# A nanobody on the N-terminal strand of cytidine deaminase

The surface covered by this nanobody ran along a strand near the N-terminus of a cytidine deaminase from Ditrysia, into the short helix after it and across neighboring loops. It mixed exposed hydrophobic side chains with acidic ones. Nothing here comes from a binding experiment: all structures and outcomes were predicted.

Target sequence: MDNFKIVDFNSLSEHVQNLIKTAAEVRKRSYCPYSNFAVGCAIFTEEEGKVYTGCNIENSTLSPTLCAERTAIGKAVSEGHLKFKTVAVVAHQQDFTAPCGVCRQTLSEFRGSDGDIEVFLSRPTFDDVLCTTLSNLLPLSYISYKKDNIL

Starting nanobody: QVQLAESGGGLVQAGGSLRLSCAASGRLFSTGNVGWFRQAPGKERDFVAGINDDDDTPYYADSVKGRFTITRDNYKNTLYLQMDSLKPEDTAVYYCKGVDASDNILGARSVWGQGTLVTVSS

Structure prediction before any mutation:
Amino acid sequence: MDNFKIVDFNSLSEHVQNLIKTAAEVRKRSYCPYSNFAVGCAIFTEEEGKVYTGCNIENSTLSPTLCAERTAIGKAVSEGHLKFKTVAVVAHQQDFTAPCGVCRQTLSEFRGSDGDIEVFLSRPTFDDVLCTTLSNLLPLSYISYKKDNIL
Amino acid sequence: QVQLAESGGGLVQAGGSLRLSCAASGRLFSTGNVGWFRQAPGKERDFVAGINDDDDTPYYADSVKGRFTITRDNYKNTLYLQMDSLKPEDTAVYYCKGVDASDNILGARSVWGQGTLVTVSS
């Protein structure tokens, strides 16, 4: 089975299409004066099925920049949601824009009850969508140590 | 390099039928969903019908369900659109779509044919 699937936006379920559209809308509010590269993210939570959004928030020194994903995570966690089912990321470039390594690791803390998160990468033109999971993006990830596994 | 070729368009009276064909070369139908879109004068390109890559199930826009049938012949690398019970509002240039992922999956992109005109007269 292919771990990375390219599907047509119109083949996706209605709720996934709406999540992607929601990420595209918040993308418009990005603060990205240094790169001029706006990214939006939308997170669908396991409990209550809430949607939390974020856009990238750049900093002139670069390192303090918050990615769209971490902005959305911060909102969801601050509202009491610790388990995510689905994440959509929208950016306007020819290649699909995958979450950076820091964002992948941050998402991994909040995997749903099935141990994973579905991930959809889209352009705001809603043409092709790359479908994958957090486990495919971050194989063999560090989650936490276990006391009984320490030598 | 675009290597999709649509054919089968033409003039037909309302209630009639047409069958569109799209021949592909290379791997344009081997990765990602494939399908048909159409563009009426002065409008944006609209989705018509597609085939899911992983299970070959078709999916349709509401406006064409029950009237249009999409099929794929993997041996001939050809996509078909059977259009029945045609209406004047089906008049448009019909485009075939494939996906080119030959470089890498993050760089995958839609590839379009040149289009074939379908005109449905009353």

Residues are numbered sequentially along each chain, without an antibody numbering scheme. In each round, a script mutated the incumbent, the best design so far, and the variant was compared with it. Mutations always belong to the nanobody, and target residues are identified as such.

## The helix and the CDR3 contacts

Round 1 combined Tyr59Ser, Val99Pro and Ala108Met. Tyr59, in CDR2, had rested against target Asp8, Asn10 and Ser11, while CDR3's Val99 and Ala108 both met target Ile6. The variant ranked far lower and could not be placed reliably on the target. Losing an aromatic ring, constraining the backbone and adding bulk beside target Ile6 were all plausible costs.

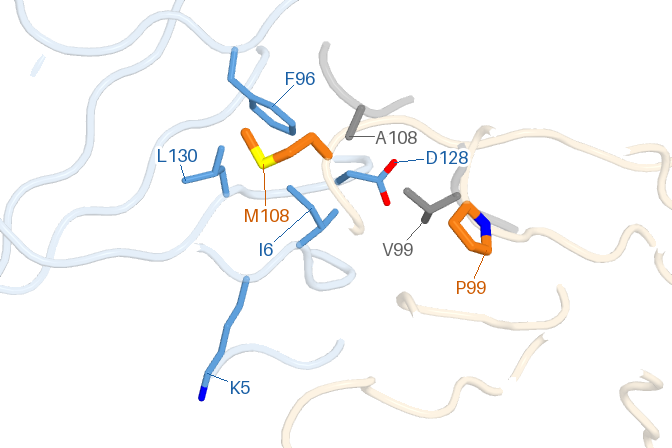
Ala108Met and Val99Pro overlaid on the earlier pose near target Ile6 and Phe96, with old side chains gray, new ones orange and target residues blue. Each close-up shows one of several predicted models, with close polar atoms joined by dashes; the discussion ignores those that don't recur across predictions.

Round 2 tried Tyr59Phe at the helix, together with Arg109Leu and Ser110Asn. In CDR3, Arg109 had leaned on target Gln94, and Ser110 had hydrogen-bonded to target Asp128. Predicted affinity decreased, and the binding pose was uncertain. Removing two hydroxyls and a positive charge may have suited this polar, acidic surface poorly.

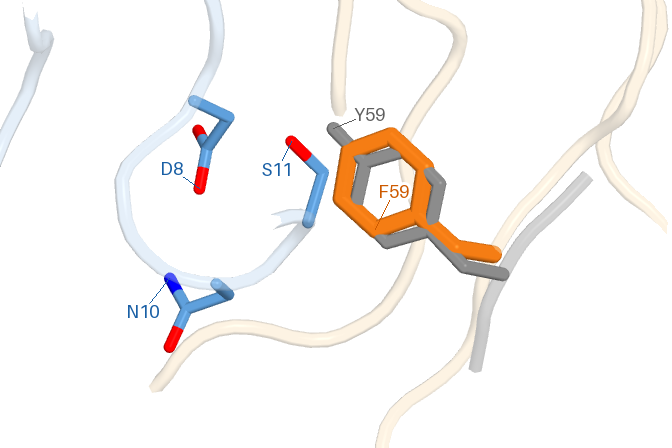
Tyr59Phe beside target Asp8, Asn10 and Ser11.

Round 3 made Asp53Ser, Pro58Ala and Ile105Pro. The two CDR2 residues had no lasting target contact, but Ile105 in CDR3 spanned target Phe4, Ile6 and Leu130. The set was predicted to be neutral, so the incumbent stayed. Pro105 reached only target Phe4, and framework Phe47 lost target Asn10. Isoleucine's wider hydrophobic reach seemed dispensable in this setting.

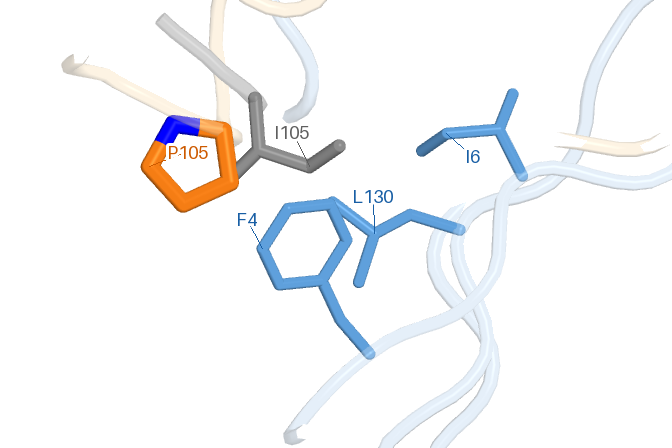
Ile105Pro near target Phe4, Ile6 and Leu130.

Ile105Pro returned in round 4 with Asn33Thr and Ser110Thr, the latter at the hydrogen bond to target Asp128. Asn33, in CDR1, had paired backbones with target Ile6, touched Val7 and Asp8, and hydrogen-bonded to Ser11. This design ranked higher, and all three mutations were carried forward.

Thr33 retained only the contacts with target Val7 and Asp8. Thr110, however, hydrogen-bonded to target Arg123 as well as Asp128 and lay against Asp127, whose backbone gained a hydrogen bond from the nanobody's Lys97. That richer polar network may have outweighed the losses.

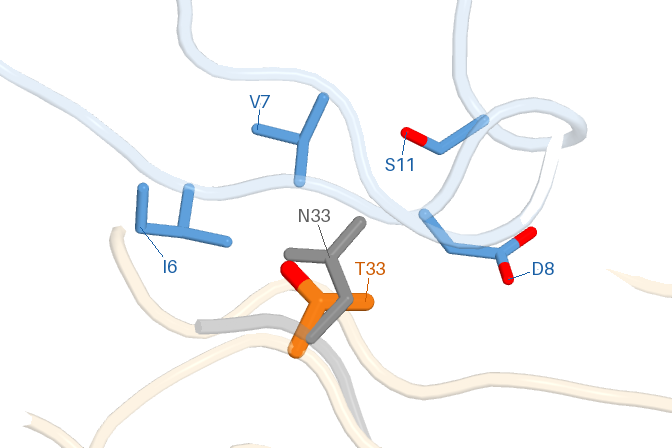
Asn33Thr alongside target Ile6, Val7, Asp8 and Ser11.

## The rim and the Phe96 loop

Round 5 changed three residues without persistent target contacts: Thr31Gly in CDR1, and Asp56Gly and Pro58Thr in CDR2. The variant was far less likely to bind, by the model, and had no dependable pose. Contacts did not explain this, although adding glycines and removing a proline could have loosened the loops.

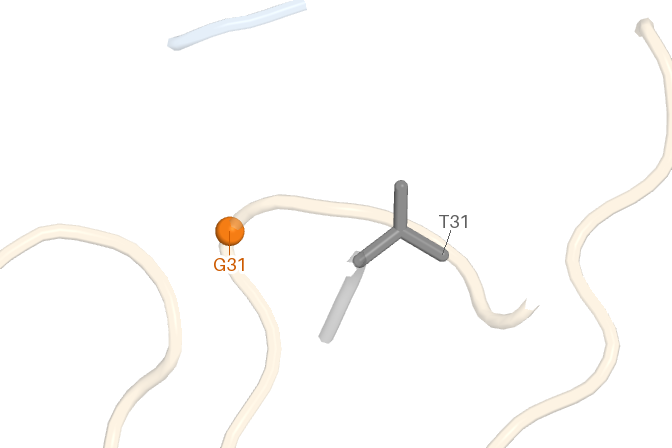
Thr31Gly overlaid on the earlier pose, with no target residue close enough to draw.

Round 6 brought together Tyr59Phe, Leu106Ala and Gly107Pro. Tyr59 lay against target Asn10 and Ser11. Leu106 paired backbones with target Phe96 and nestled against that residue and Ala98, while Gly107 grazed target Asp95. Predicted affinity decreased sharply, and the pose became uncertain. Alanine would cover less hydrophobic surface, and a neighboring proline might distort the backbone pairing.

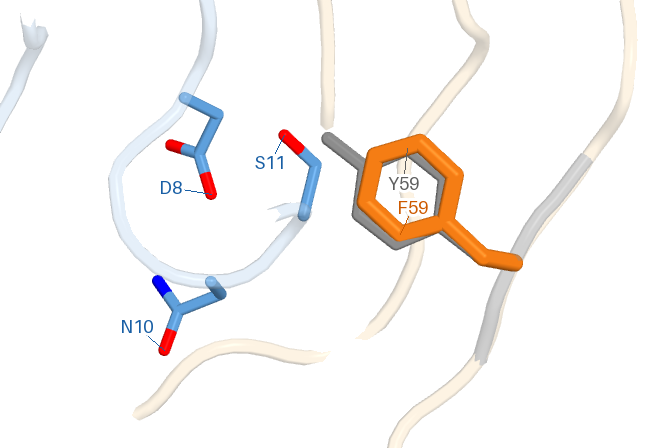
Tyr59Phe overlaid on the earlier pose near target Asp8, Asn10 and Ser11.

Round 7 introduced Asp54Trp, Leu106Gln, Ala108Asn and Thr110Arg. Asp54 had formed a salt bridge with target Lys5, and Leu106 and Ala108 had met target Phe96 and Ile6, respectively. Thr110 had bonded to target Arg123 and Asp128. The combination was predicted to be strongly deleterious, with no trustworthy placement. Removing a charge pair while putting polar amides against hydrophobic groups was a likely burden.

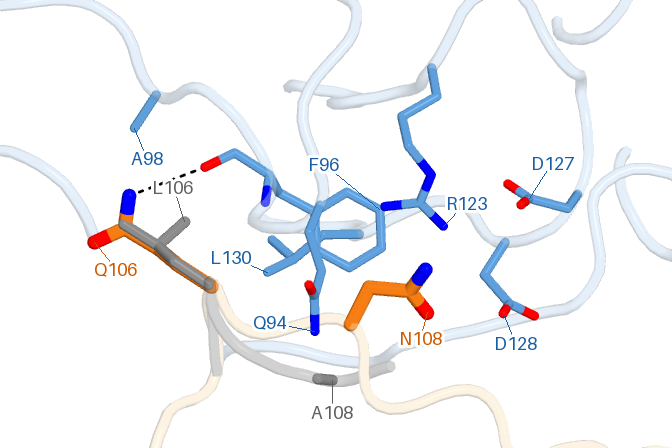
Leu106Gln and Ala108Asn near target Phe96, Ala98 and Leu130.

In round 8 came Tyr59Gln, Pro105Met and Arg109Ala. Tyr59 had covered the target helix and Pro105 had touched target Phe4. Arg109 by now hydrogen-bonded to target Gln94 and formed a salt bridge with Asp95. The variant ranked far lower, its pose unresolved. Alanine could supply neither polar interaction, though the lost tyrosine ring might have mattered as much.

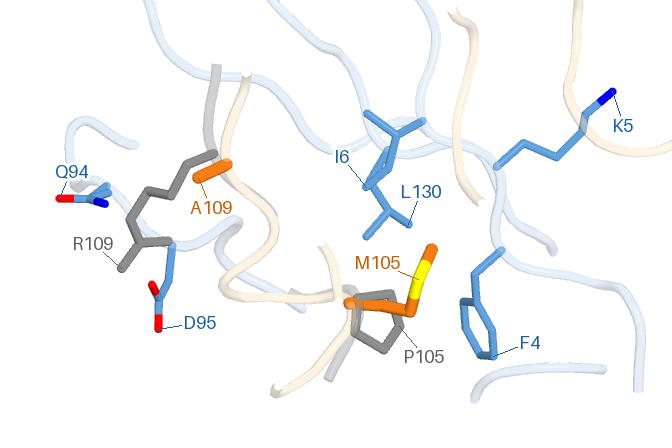
Pro105Met and Arg109Ala near target Phe4, Gln94 and Asp95.

## The strand edge and its flanks

Round 9 combined Thr31Gly, Asn52Tyr, Asp53Leu and Gly107Arg. Thr31 and Asp53 had no regular partners, Asn52 in CDR2 skimmed target Ser11, and Gly107 skimmed target Asp95. Predicted affinity increased greatly, making this the incumbent.

Gly31 paired backbones with target Ile6. Tyr52 lay against target Val7 and Ser11, hydrogen-bonding to the serine's side chain and backbone. Arg107 met target Asp95, while Leu53 stayed free. Nearby, Phe29 gained target Ile6, Phe37 gained target Asp8, and Thr33 traded its packing against that aspartate for a hydrogen bond to its backbone.

Glycine may have let CDR1 settle along the strand while tyrosine filled space by the helix. Since Thr31Gly also appeared in round 5, its company evidently mattered.

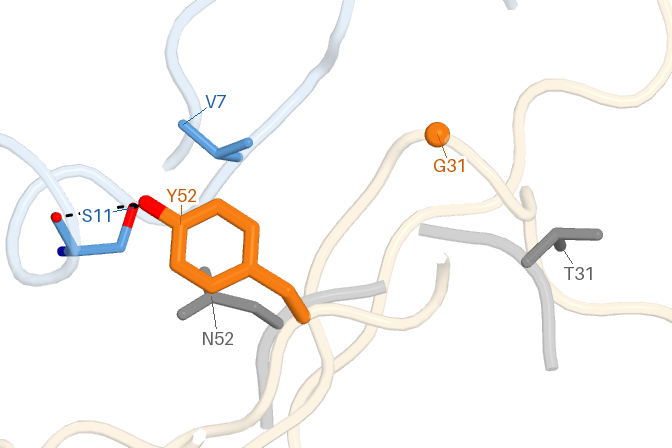
Asn52Tyr and Thr31Gly, with target Val7 and Ser11.

Round 10 applied Phe29His, Asp100Glu and Thr110Ser. Phe29 in CDR1 had rested on target Lys5 and Ile6, Asp100 had no stable partner, and Thr110 hydrogen-bonded to target Asp128. The result was more likely to bind, by the model, and took over as incumbent.

His29 kept target Ile6 and added a hydrogen bond to the backbone of target Phe4. Ser110 preserved the existing bond and Glu100 stayed free, while Phe37 lost target Asp8 and Val99 lost target Asp128. A ring that could also hydrogen-bond plausibly suited the strand edge, though its effect was not isolated.

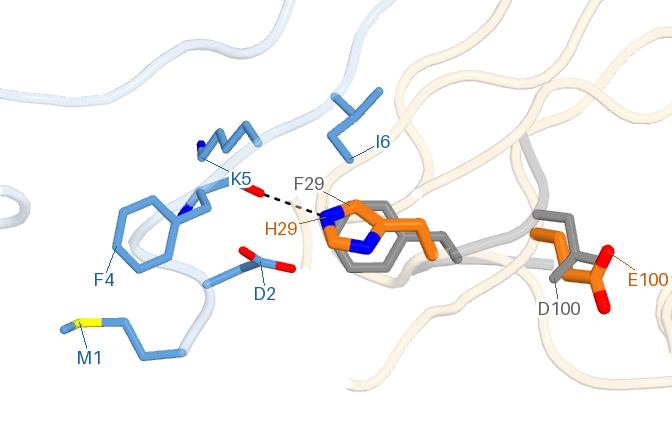
Phe29His and Asp100Glu, with target Phe4, Lys5 and Ile6.

Round 11 tested His29Asn, Lys97Arg and Pro105Met. His29 and Pro105 both engaged target Phe4, and Lys97 formed salt bridges with target Asp8 and Asp128. The variant ranked lower. Arg97 kept the bridges and Met105 reached target Phe4 and Ile6, but Asn29 only brushed that isoleucine. Gly31 and Thr33 both lost their backbone pairing with it, suggesting that extra hydrophobic contact could not make up for a disengaged CDR1.

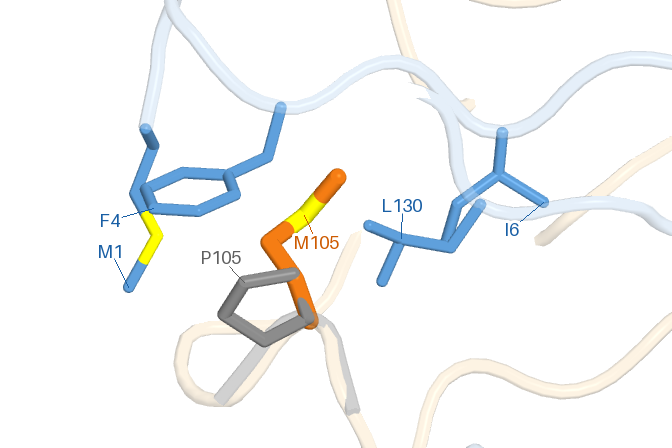
Pro105Met near target Met1, Phe4, Ile6 and Leu130.

Round 12 made His29Phe, Gly32Ile and Ala108Trp. His29 had bonded to the strand's backbone, Gly32 had grazed target Ile6, and Ala108 had lightly touched target Ile6 and Phe96. These mutations were predicted to be strongly deleterious. Trp108 reached target Met1 and Ile6, but Ile32 gained nothing and Phe29 had no sustained contact. Added bulk may have hindered CDR1's approach.

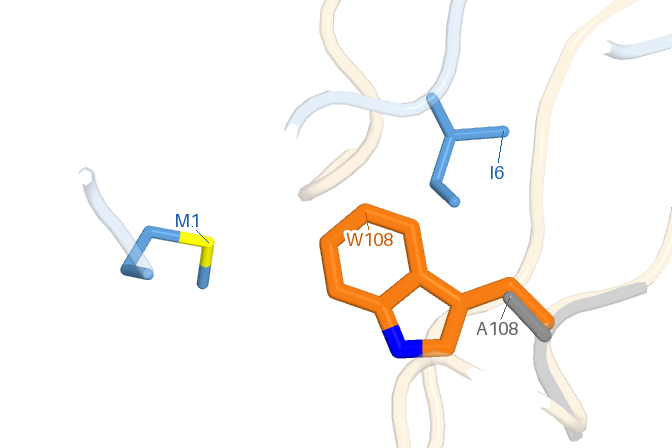
Ala108Trp beside target Met1 and Ile6.

## The Ile6 patch and the surrounding aspartates

Round 13 combined Ser30Asn, Lys97Asn, Pro105Glu and Ala108Val. Ser30 and Ala108 had made glancing contacts, with target Asp2 and with target Ile6 and Phe96, respectively. Lys97 had bridged target Asp8 and Asp128, and Pro105 had met target Phe4. Predicted affinity decreased steeply, with no reliable pose. Removing a positive charge and adding a negative one probably worked against this acidic surface.

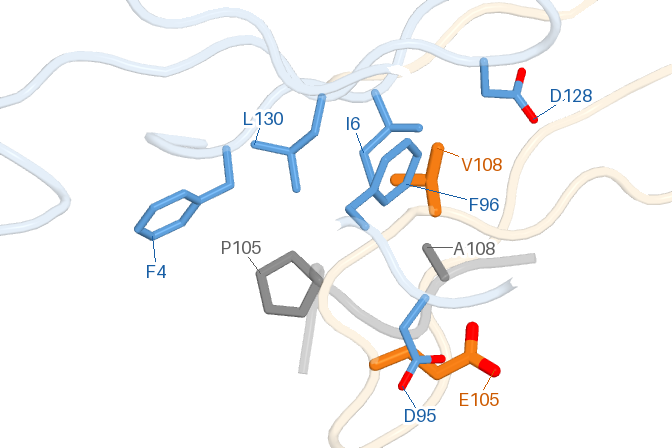
Ala108Val and Pro105Glu overlaid on the earlier pose near target Phe4, Ile6 and Phe96.

Round 14 tried Gly32Leu, Thr33Ser and Pro105Lys. Gly32 lay just within reach of target Ile6, and Pro105 sat against target Phe4. Thr33 touched target Val7 and bonded to the backbones of target Ile6 and Asp8. The variant was far less likely to bind, by the model, and its placement was uncertain. As with isoleucine earlier, a large side chain at position 32 may have crowded the strand.

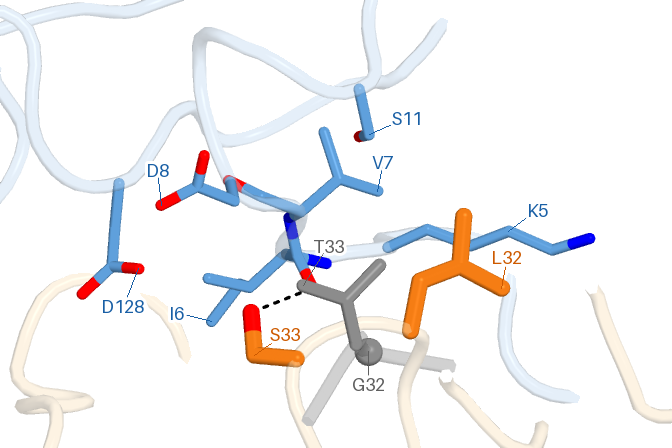
Thr33Ser and Gly32Leu near target Ile6, Val7 and Asp8.

Round 15 introduced Thr33Ile, Val99Asn and Arg107Asn. Thr33 had held the strand, Val99 had touched target Ile6, and Arg107 had formed a salt bridge with target Asp95. The design ranked far lower.

Ile33 kept target Ile6 and Val7 but lost the bond to Asp8. Asn99 added a hydrogen bond to target Asp128, and Asn107 replaced the salt bridge with a hydrogen bond. Tyr52 lost its bonds to target Ser11, and Phe47 lost target Asn10, so the cost may have extended to the helix.

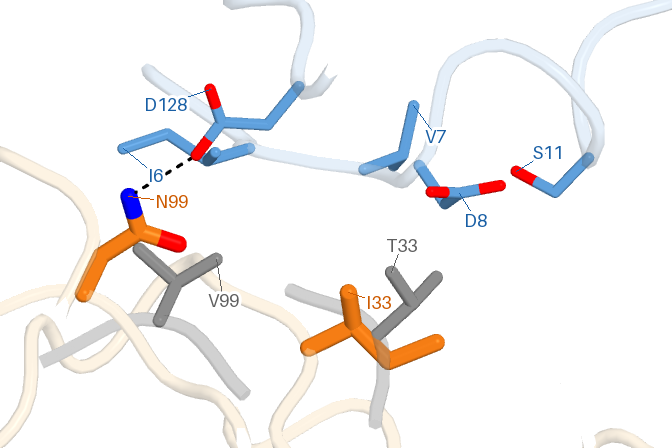
Thr33Ile and Val99Asn near target Ile6, Asp8 and Asp128.

Round 16 joined Thr33Ile with Tyr52Trp, Tyr59Phe and Leu106Trp. Thr33 had bonded to the strand, both tyrosines had met the target helix, and Leu106 had fitted against target Phe96 and Ala98. The combination was predicted to be highly deleterious and yielded no credible pose. It removed three hydroxyls and added two bulky rings, either of which could have spoiled the fit.

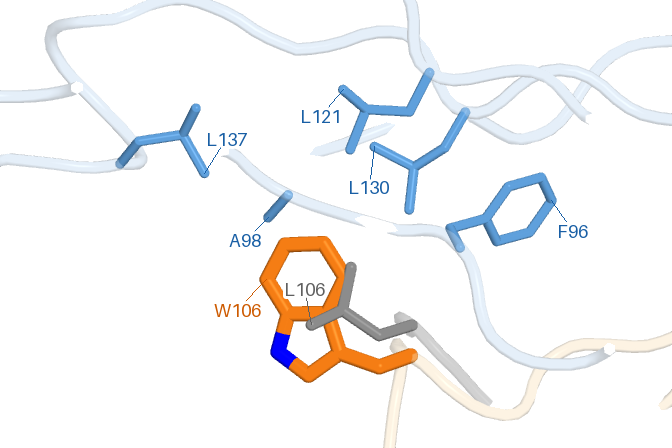
Leu106Trp near target Phe96, Ala98, Leu121 and Leu130.

Round 17 restored earlier residues through His29Phe, Thr33Asn, Tyr52Asn and Arg107Gly. The outgoing residues had bonded to target Phe4, Ile6 and Asp8, Ser11, and Asp95, respectively. Predicted affinity decreased greatly. Phe29 and Asn52 had no consistent partners, Gly107 only skimmed target Asp95, and Asn33 kept target Ile6 and Val7 without the Asp8 bond. Phe37 regained target Asp8, but Tyr59 lost target Asn10. The polar contacts given up had probably been valuable as a group.

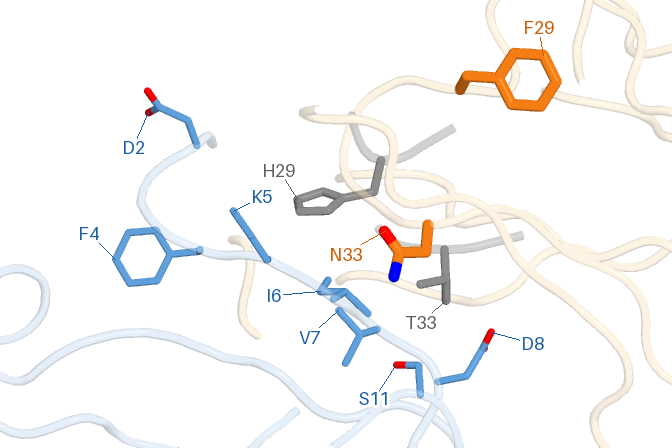
Thr33Asn and His29Phe along target Phe4, Ile6, Val7 and Asp8.

## The interface as a whole

The best design came from round 10. It ranked far higher than the start and had a confidently predicted interface. It carried Phe29His, Thr31Gly, Asn33Thr, Asn52Tyr, Asp53Leu, Asp100Glu, Ile105Pro and Gly107Arg, with position 110 back to serine.

Final nanobody: QVQLAESGGGLVQAGGSLRLSCAASGRLHSGGTVGWFRQAPGKERDFVAGIYLDDDTPYYADSVKGRFTITRDNYKNTLYLQMDSLKPEDTAVYYCKGVEASDNPLRARSVWGQGTLVTVSS

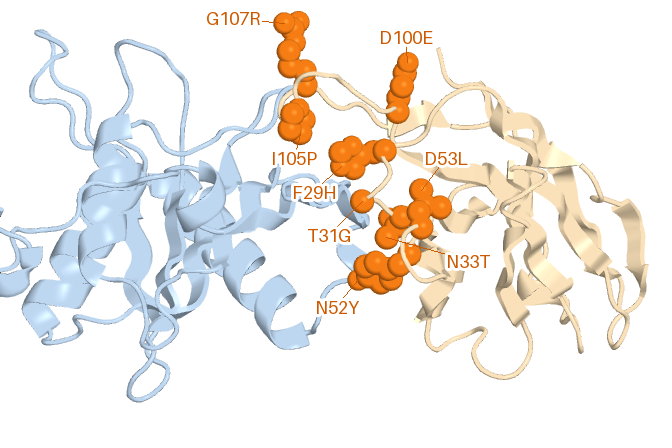
The whole final complex, with the target pale blue, the nanobody pale orange and side chains that differ from the start as orange spheres.

Because mutations always came in groups, individual preferences remained inferences. The predictions favored a CDR1 that hydrogen-bonded along the backbone of target Phe4, Ile6 and Asp8, using His29, Gly31 and Thr33, with glycine retained at 32. At the target helix, they favored aromatic side chains: Phe47 against Asn10, Tyr59 across Asn10 and Ser11, and Tyr52 hydrogen-bonding to Ser11.

Hydrophobic target residues were best met by modestly sized partners: Val99 at Ile6, Pro105 at Phe4, and Leu106 at Phe96 and Ala98. Charges were best complemented, with Lys97 between target Asp8 and Asp128, Arg107 and Arg109 at target Asp95, and Asp54 at target Lys5. A small hydroxyl side chain at 110 suited target Asp128.

The predictions disfavored combinations that enlarged positions 32 or 108, replaced Tyr59 or Leu106, removed salt bridges, or pulled CDR1 away from the target's strand.